Side-chain changes in a minibinder against biotinylated protein TB7.3

The target was biotinylated protein TB7.3 from Actinomycetes, or possibly one domain of it.

Target sequence: MIEVRSEMVASVWKITASIGEAVQPDSVVVVLESMKMEIPVLAGAAGTIDALHVSEGDSVDEDGLIATIRP

Starting binder sequence: GNEADEPSDEEQLQLFLRLARKTARRIRRYRREHGDEDAVRRMVRIYRESLYRFYERFVEESDDEELVELKRKGYRRFLELAAQ

In silico complex, binder last:
Amino acid sequence: MIEVRSEMVASVWKITASIGEAVQPDSVVVVLESMKMEIPVLAGAAGTIDALHVSEGDSVDEDGLIATIRP
Amino acid sequence: GNEADEPSDEEQLQLFLRLARKTARRIRRYRREHGDEDAVRRMVRIYRESLYRFYERFVEESDDEELVELKRKGYRRFLELAAQ
């Protein structure tokens, strides 16, 4: 499994990918918000979304797990 | 807003700079490991647009030239690191 993690402390504003969805490295999985900055989080790999570990409105810490990808 | 409830300008700037460095480093690692220039170009475009939109809004809304210059530095650093 490939892990998609947050680069920083933020809130989950939107979840833009679904479990079972095929993704590419540049596919946006979620959009985070920190200090009014919208931060797209990319899959960073090709594969299929295996799980989402966050919900809209959640807070995430730096390196917090967002999703897993099955290559 | 309330400084206790919202990040200060300095805190916001430091987070902006950290984000710019981390995303650039991640994209550069991907390039090194996979050599997929098209994917890298698409990833860079997405973050460039996000960071630039935030930077541009800040320039329009701020008279604090030091803060604007520091954010410009972060944006430039992102482009430099992502291009390597």
């Amino acid at each position: 499994m490939i892990e998609v993690r947050s680069e920083m402390v933020a809130s989950v504003w939107k979840i833009t990918a679904s479990i079972g969805e095929a993704v590419q490295p540049d596919s946006v999985v979620v959009v985070l918000e920190s200090m009014k900055m919208e931060i797209p989080v990319l899959a960073g790999a090709a594969g299929t979304i295996d799980a989402l570990h966050v919900s809209e409105g959640d807070s995430v810490d730096e390196d917090g797990l967002i999703a897993t990808i099955r290559p | 807003g309330n400084e206790a409830d919202e990040p200060s300008d300095e805190e916001q700037l430091q987070l902006f700079l950290r984000l710019a460095r981390k995303t650039a480093r991640r994209i550069r690692r991907y390039r090194r490991e996979h050599g997929d220039e098209d994917a890298v170009r698409r990833m860079v475009r997405i973050y460039r647009e996000s960071l630039y939109r935030f930077y541009e809004r800040f320039v329009e809304e701020s008279d604090d030239e030091e803060l604007v210059e520091l954010k410009r530095k972060g944006y430039r650093r992102f482009l430099e690191l992502a291009a390597q």

All structures and binding outcomes here are computed predictions of the interface, and none has been tested by experiment.

The first trial built E11A from the starting design, and the variant was predicted to bind neither more strongly nor more weakly. In the binder's first helix, Glu11 had only grazed the target's Met35, whereas alanine packed against it. That contact apparently added little, and the change was not kept.

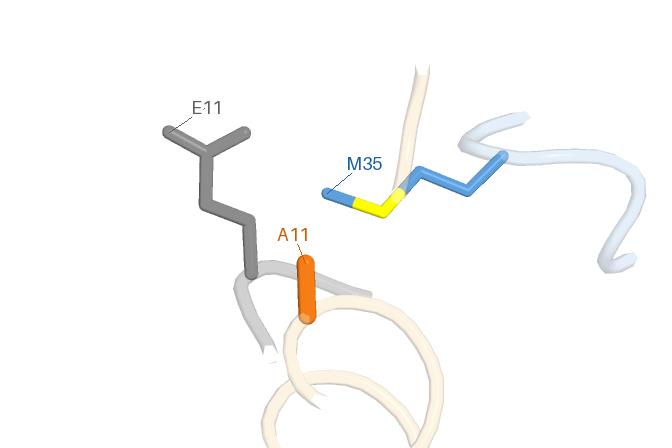
E11A beside the target's Met35, with the old side chain in gray, the new one in orange and target residues in blue. Dashes in these pictures mark polar contacts in a single prediction; the text counts only contacts that most of the models share.

The H34T variant kept its predicted affinity. Neither histidine nor threonine at this first-helix position made steady contact with the target, and His34 stayed.

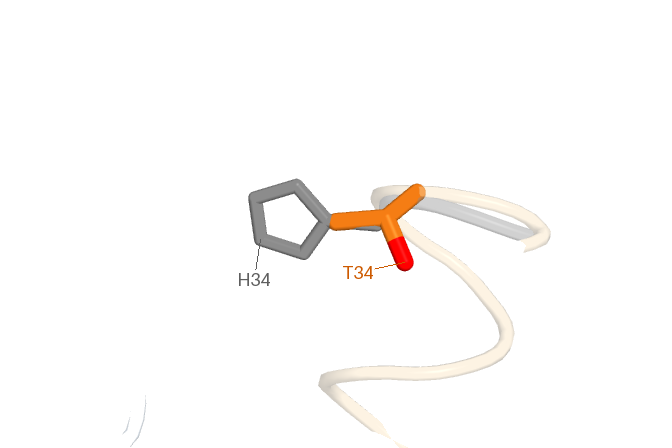
H34T, with no target residue close enough to be drawn.

With R42F, the modelled interaction lost a great deal of strength. Arg42, in the binder's second helix, had packed against the target's Asp26 and formed a salt bridge with it. Phenylalanine cannot pair with a carboxylate, and the variant could not be placed on the target with confidence.

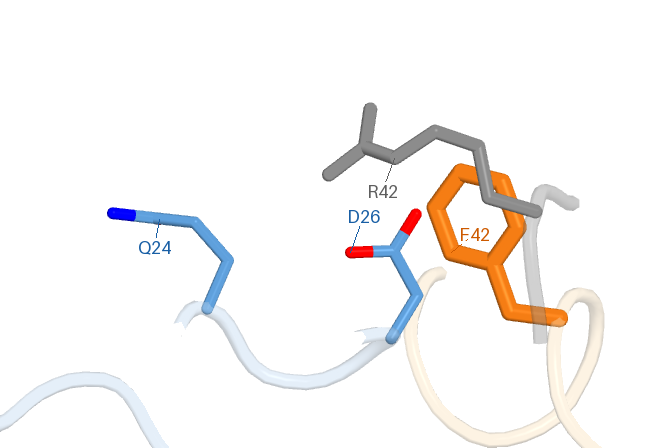
R42F with the target's Gln24 and Asp26.

Binding was next evaluated for L15A, which helped in the prediction. In the first helix, Leu15 had rested on the target's Met8 and Met35, while alanine reached only Met35. The binder's Pro7 gained contact with the target's Lys36, and its Gln12 left Met35. The smaller side chain may have let this end of the binder settle more comfortably. L15A became the working design.

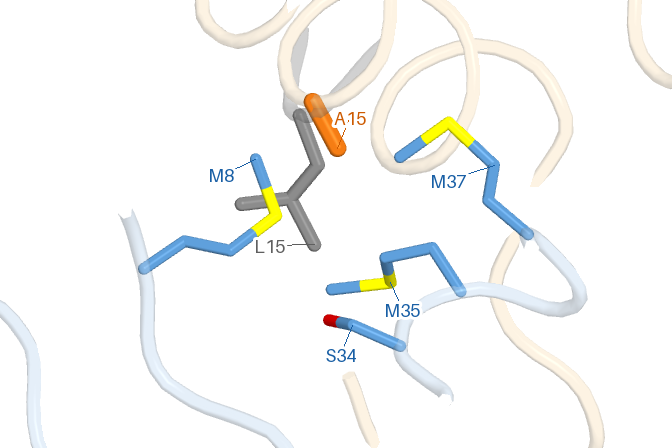
L15A with the target's Met8, Ser34, Met35 and Met37.

Set against the working design, M43G was far inferior in predicted binding. Met43, in the second helix, had covered the target's Pro25, Asp26 and Leu42. Glycine scarcely reached the latter two, and the binder shifted on the target. The loss of nonpolar bulk probably mattered, and glycine may also have loosened the helix.

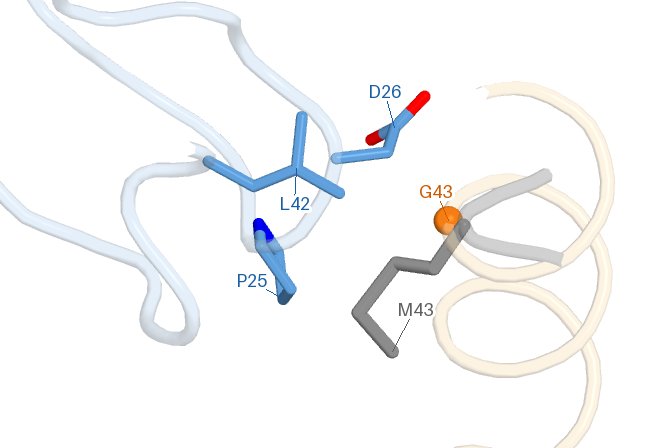
M43G with the target's Pro25, Asp26 and Leu42.

For Y47F, the computed effect on binding was unfavorable. Both rings packed from the second helix onto the target's Pro40 and Leu42, but only tyrosine could hydrogen-bond to the backbone of Pro40. Since the packing survived, the missing hydroxyl was the likely cause.

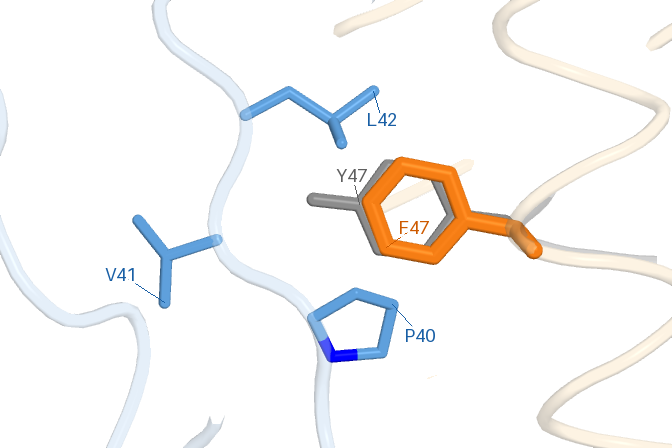
Y47F with the target's Pro40, Val41 and Leu42.

The R42Y variant, built from the working design, was predicted to be much the weaker binder. With tyrosine in place of the arginine that paired with the target's Asp26, no reliable bound arrangement emerged. Both aromatic replacements had now fared alike, suggesting that a hydroxyl could not stand in for the positive charge.

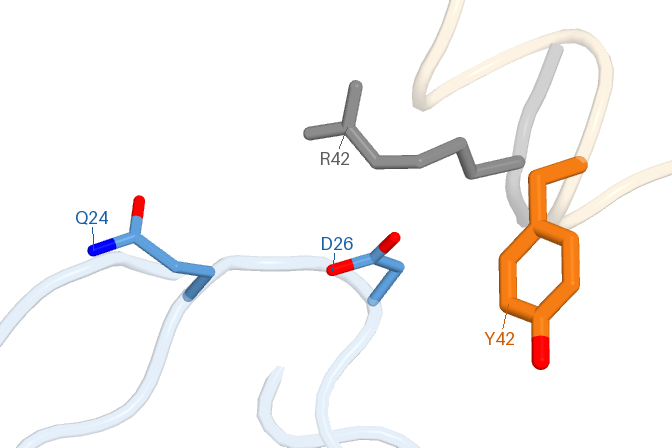
R42Y with the target's Gln24 and Asp26.

The L19M variant lost predicted affinity. From the first helix, Leu19 had packed against the target's Met37 and Ile39, whereas methionine lay against Glu7 and Met8. The binder's Pro7 and Ala15 lost their target contacts, although its Gln12 regained the target's Met35 and its Lys22 paired with Asp63. Branched leucine seemed to fit this nonpolar patch better than a flexible, unbranched chain.

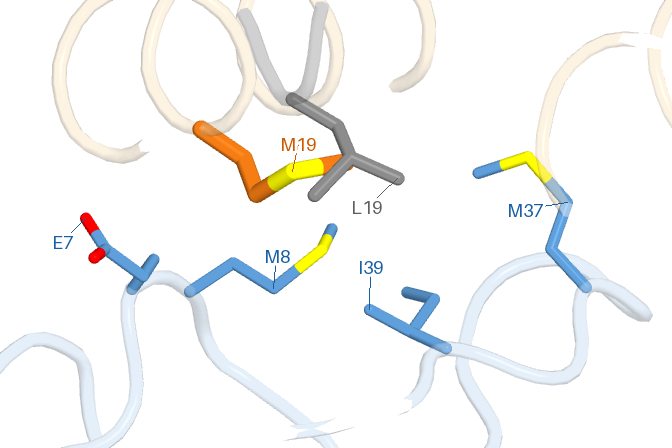
L19M with the target's Glu7, Met8, Met37 and Ile39.

With I46D, the modelled interaction weakened sharply. Ile46, in the second helix, had sat against the target's Asp26, Pro40 and Leu42, and the aspartate variant had no dependable placement. A negative charge was probably costly both on this nonpolar surface and beside Asp26.

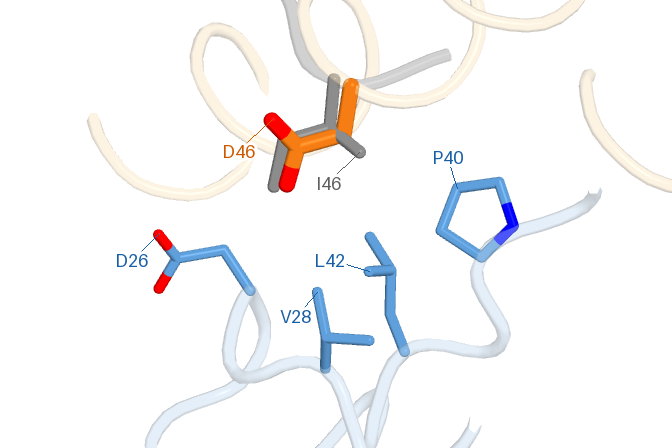
I46D with the target's Asp26, Val28, Pro40 and Leu42.

R18F was evaluated next, and it helped predicted binding. Arg18, in the first helix, had formed a salt bridge with the target's Glu62, while phenylalanine packed against Glu62 and Met8. Elsewhere, the binder's Tyr30 reached the target's Gly44, its Phe54 moved from Lys36 to Glu38, and its Lys22 lost a hydrogen bond to the Glu7 backbone. Covering methionine with a ring was plausibly worth more than the ion pair. The working design became L15A/R18F.

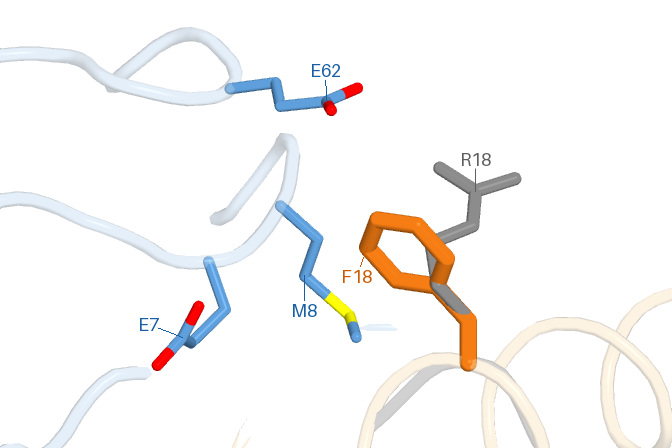
R18F with the target's Glu7, Met8 and Glu62.

Compared with that design, R57H was inferior in computed binding. Arg57, in the second helix, had hydrogen-bonded to the backbone of the target's Lys36 and formed a salt bridge with Glu38. Histidine, shorter and mostly uncharged, held no steady contact, which probably explained the loss. The binder's Pro7 and Phe54 also let go of Lys36 and Glu38, respectively.

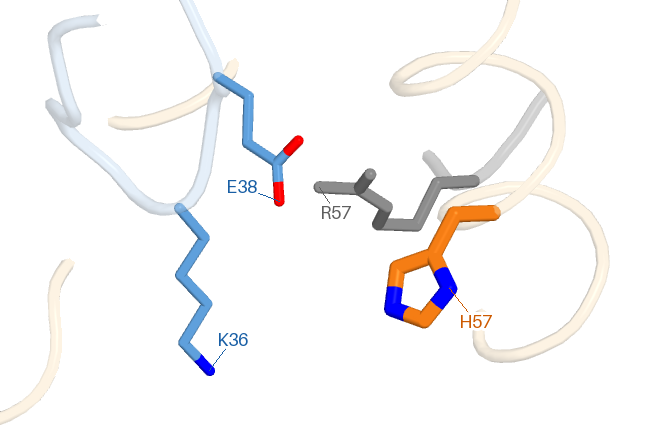
R57H with the target's Lys36 and Glu38.

L19M was tried again, now alongside Phe18, and its predicted effect was unfavorable. This time methionine touched the same target residues as leucine: Met8, Met37 and Ile39. However, the binder's Phe16, Tyr30 and Phe54 lost the target's Met37, Gly44 and Glu38, respectively, while its Lys22 gained a salt bridge to Glu7 and Phe54 returned to Lys36. Side-chain shape may have affected how the surrounding residues seated.

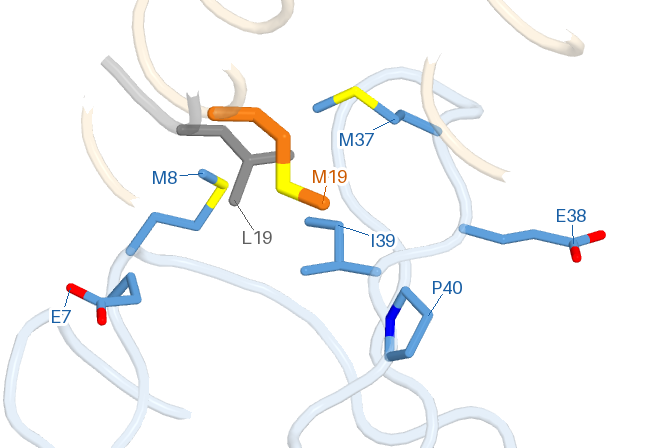
L19M with the target's Glu7, Met8, Met37, Glu38, Ile39 and Pro40.

The L19K variant was modelled as by far the weaker binder. Lysine retained leucine's packing partners and added a salt bridge to the target's Glu7. The binder's Arg53 also paired with the target's Glu38, while its Phe54 moved from Glu38 to Lys36. The new ion pairs apparently could not repay the cost of putting a charged, unbranched chain on the nonpolar patch.

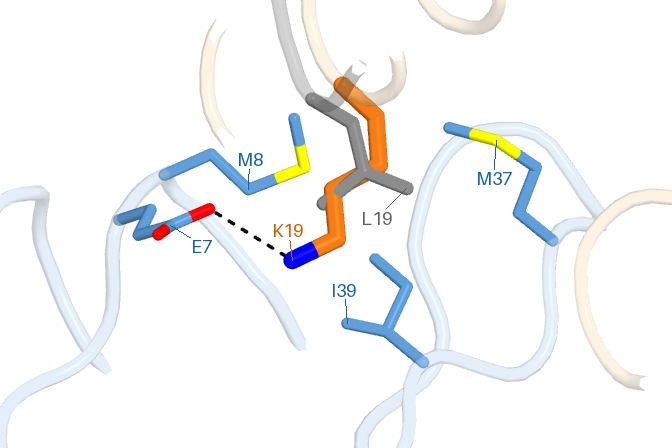
L19K with the target's Glu7, Met8, Met37 and Ile39.

The I46S variant lost much of its predicted affinity. Serine kept the target's Leu42 but no longer reached Asp26 or Pro40, and the binder's Tyr47 lost its hydrogen bond to Pro40, among other rearrangements. Together with I46D, this suggested that the position needed nonpolar bulk and that avoiding a charge was not enough.

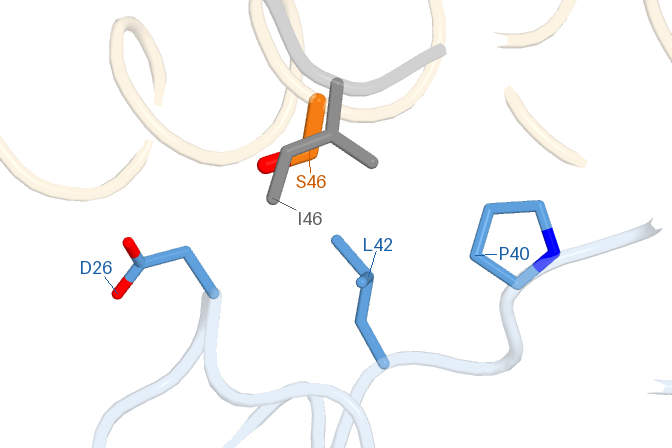
I46S with the target's Asp26, Pro40 and Leu42.

With Y55L, the modelled interaction gained strength. Neither residue at this second-helix position touched the target steadily, though the binder's Gln12 gained contact with the target's Lys36. The contacts did not really explain the improvement, which may have come from packing within the binder. The working design became L15A/R18F/Y55L.

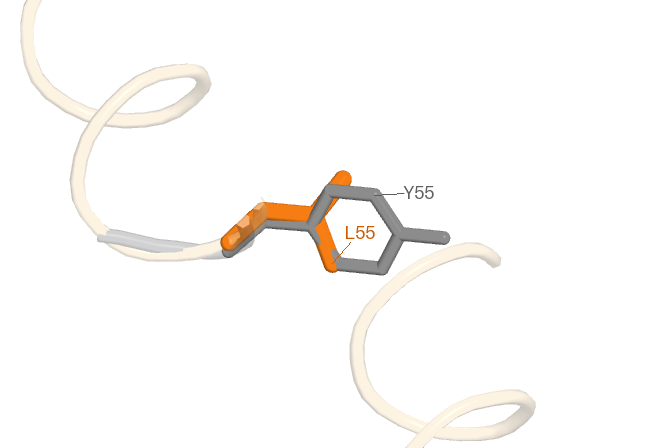
Y55L, with no target residue close enough to be drawn.

Binding was then evaluated for S8E, which hurt in the prediction. Ser8, in the loop before the first helix, had no steady target contact, and glutamate only brushed the target's Met35. The binder's Glu6 lost its salt bridge to the target's Lys36, and its Pro7 left Met35 and Lys36. Its Gln12 gained packing and a backbone hydrogen bond with Met35, apparently too little compensation. Serine may have held the loop in place by capping the helix.

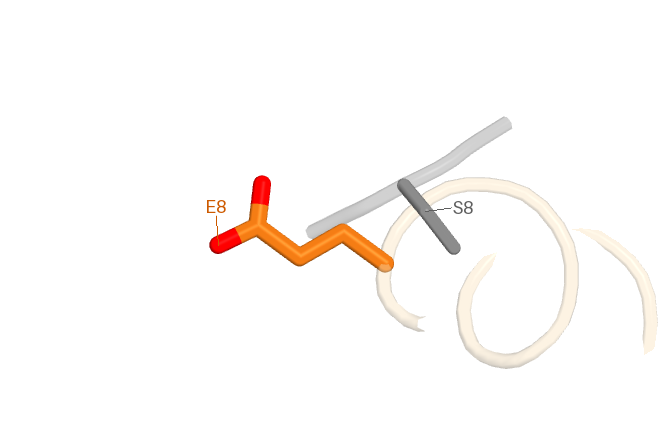
S8E, with no target residue close enough to be drawn.

Set against the working design, E3P was indistinguishable in predicted binding. Neither residue at this spot in the binder's N-terminal loop engaged the target steadily, and the change was not kept.

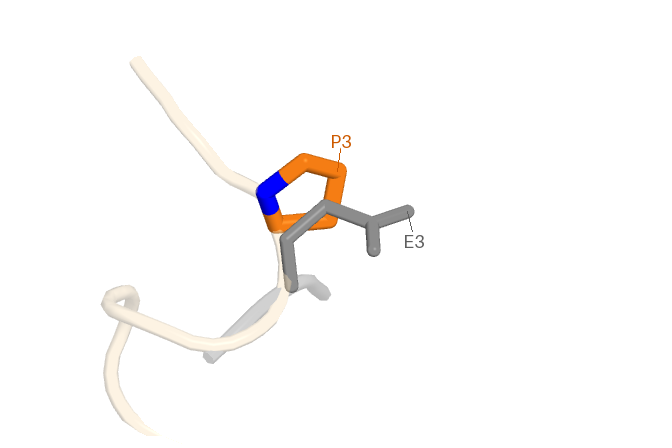
E3P, with no target residue close enough to be drawn.

For Q12I, the computed effect was strongly unfavorable. Gln12, in the first helix, had packed against the target's Lys36, whereas isoleucine made only glancing contact with Met35. The binder's Pro7 also lost Lys36, although its Ser50 gained a hydrogen bond to the target's Glu38 backbone. The shorter, branched side chain probably fitted this loop of the target poorly.

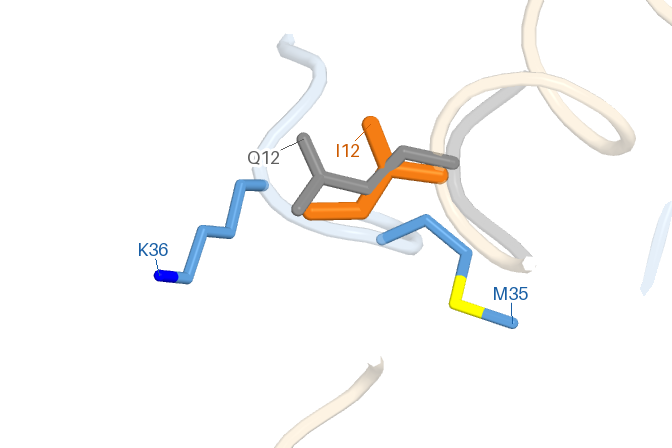
Q12I with the target's Met35 and Lys36.

The best design overall was L15A/R18F/Y55L, with a confidently modelled interface and far better predicted binding than the start.

Final binder sequence: GNEADEPSDEEQLQAFLFLARKTARRIRRYRREHGDEDAVRRMVRIYRESLYRFLERFVEESDDEELVELKRKGYRRFLELAAQ

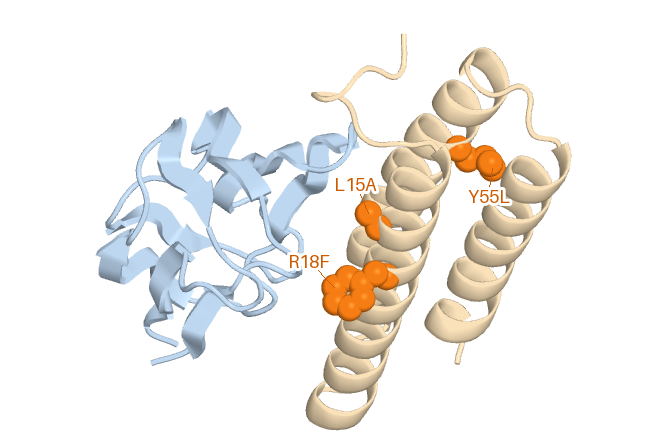
The whole final complex, with the target in pale blue, the binder in pale orange and the side chains that differ from the start as orange spheres.

The predictions favored nonpolar packing on two patches of the target. Against the target's Met8, Met35, Met37 and Ile39, the binder did best with leucine at position 19, an aromatic ring at 18 and a small residue at 15. Around the target's Pro25, Pro40 and Leu42, it needed the bulk of Met43 and Ile46, with Tyr47 supplying a hydroxyl to the Pro40 backbone.

Around those patches, the predictions favored the binder's Arg42 against the target's Asp26, and its Arg57 against Glu38 and the Lys36 backbone. They also favored the binder's Ser8 and Gln12, which accompanied close contact with the target's Lys36, and leucine at 55 for reasons that remained unclear. The binder's Lys22 and Arg26 paired with the target's Glu7 but were never varied, while the changes at binder positions 3, 11 and 34 made little difference. The predictions argued against aromatics at binder position 42, glycine at 43, small polar or acidic residues at 46, and methionine or lysine at 19, even where a new salt bridge formed.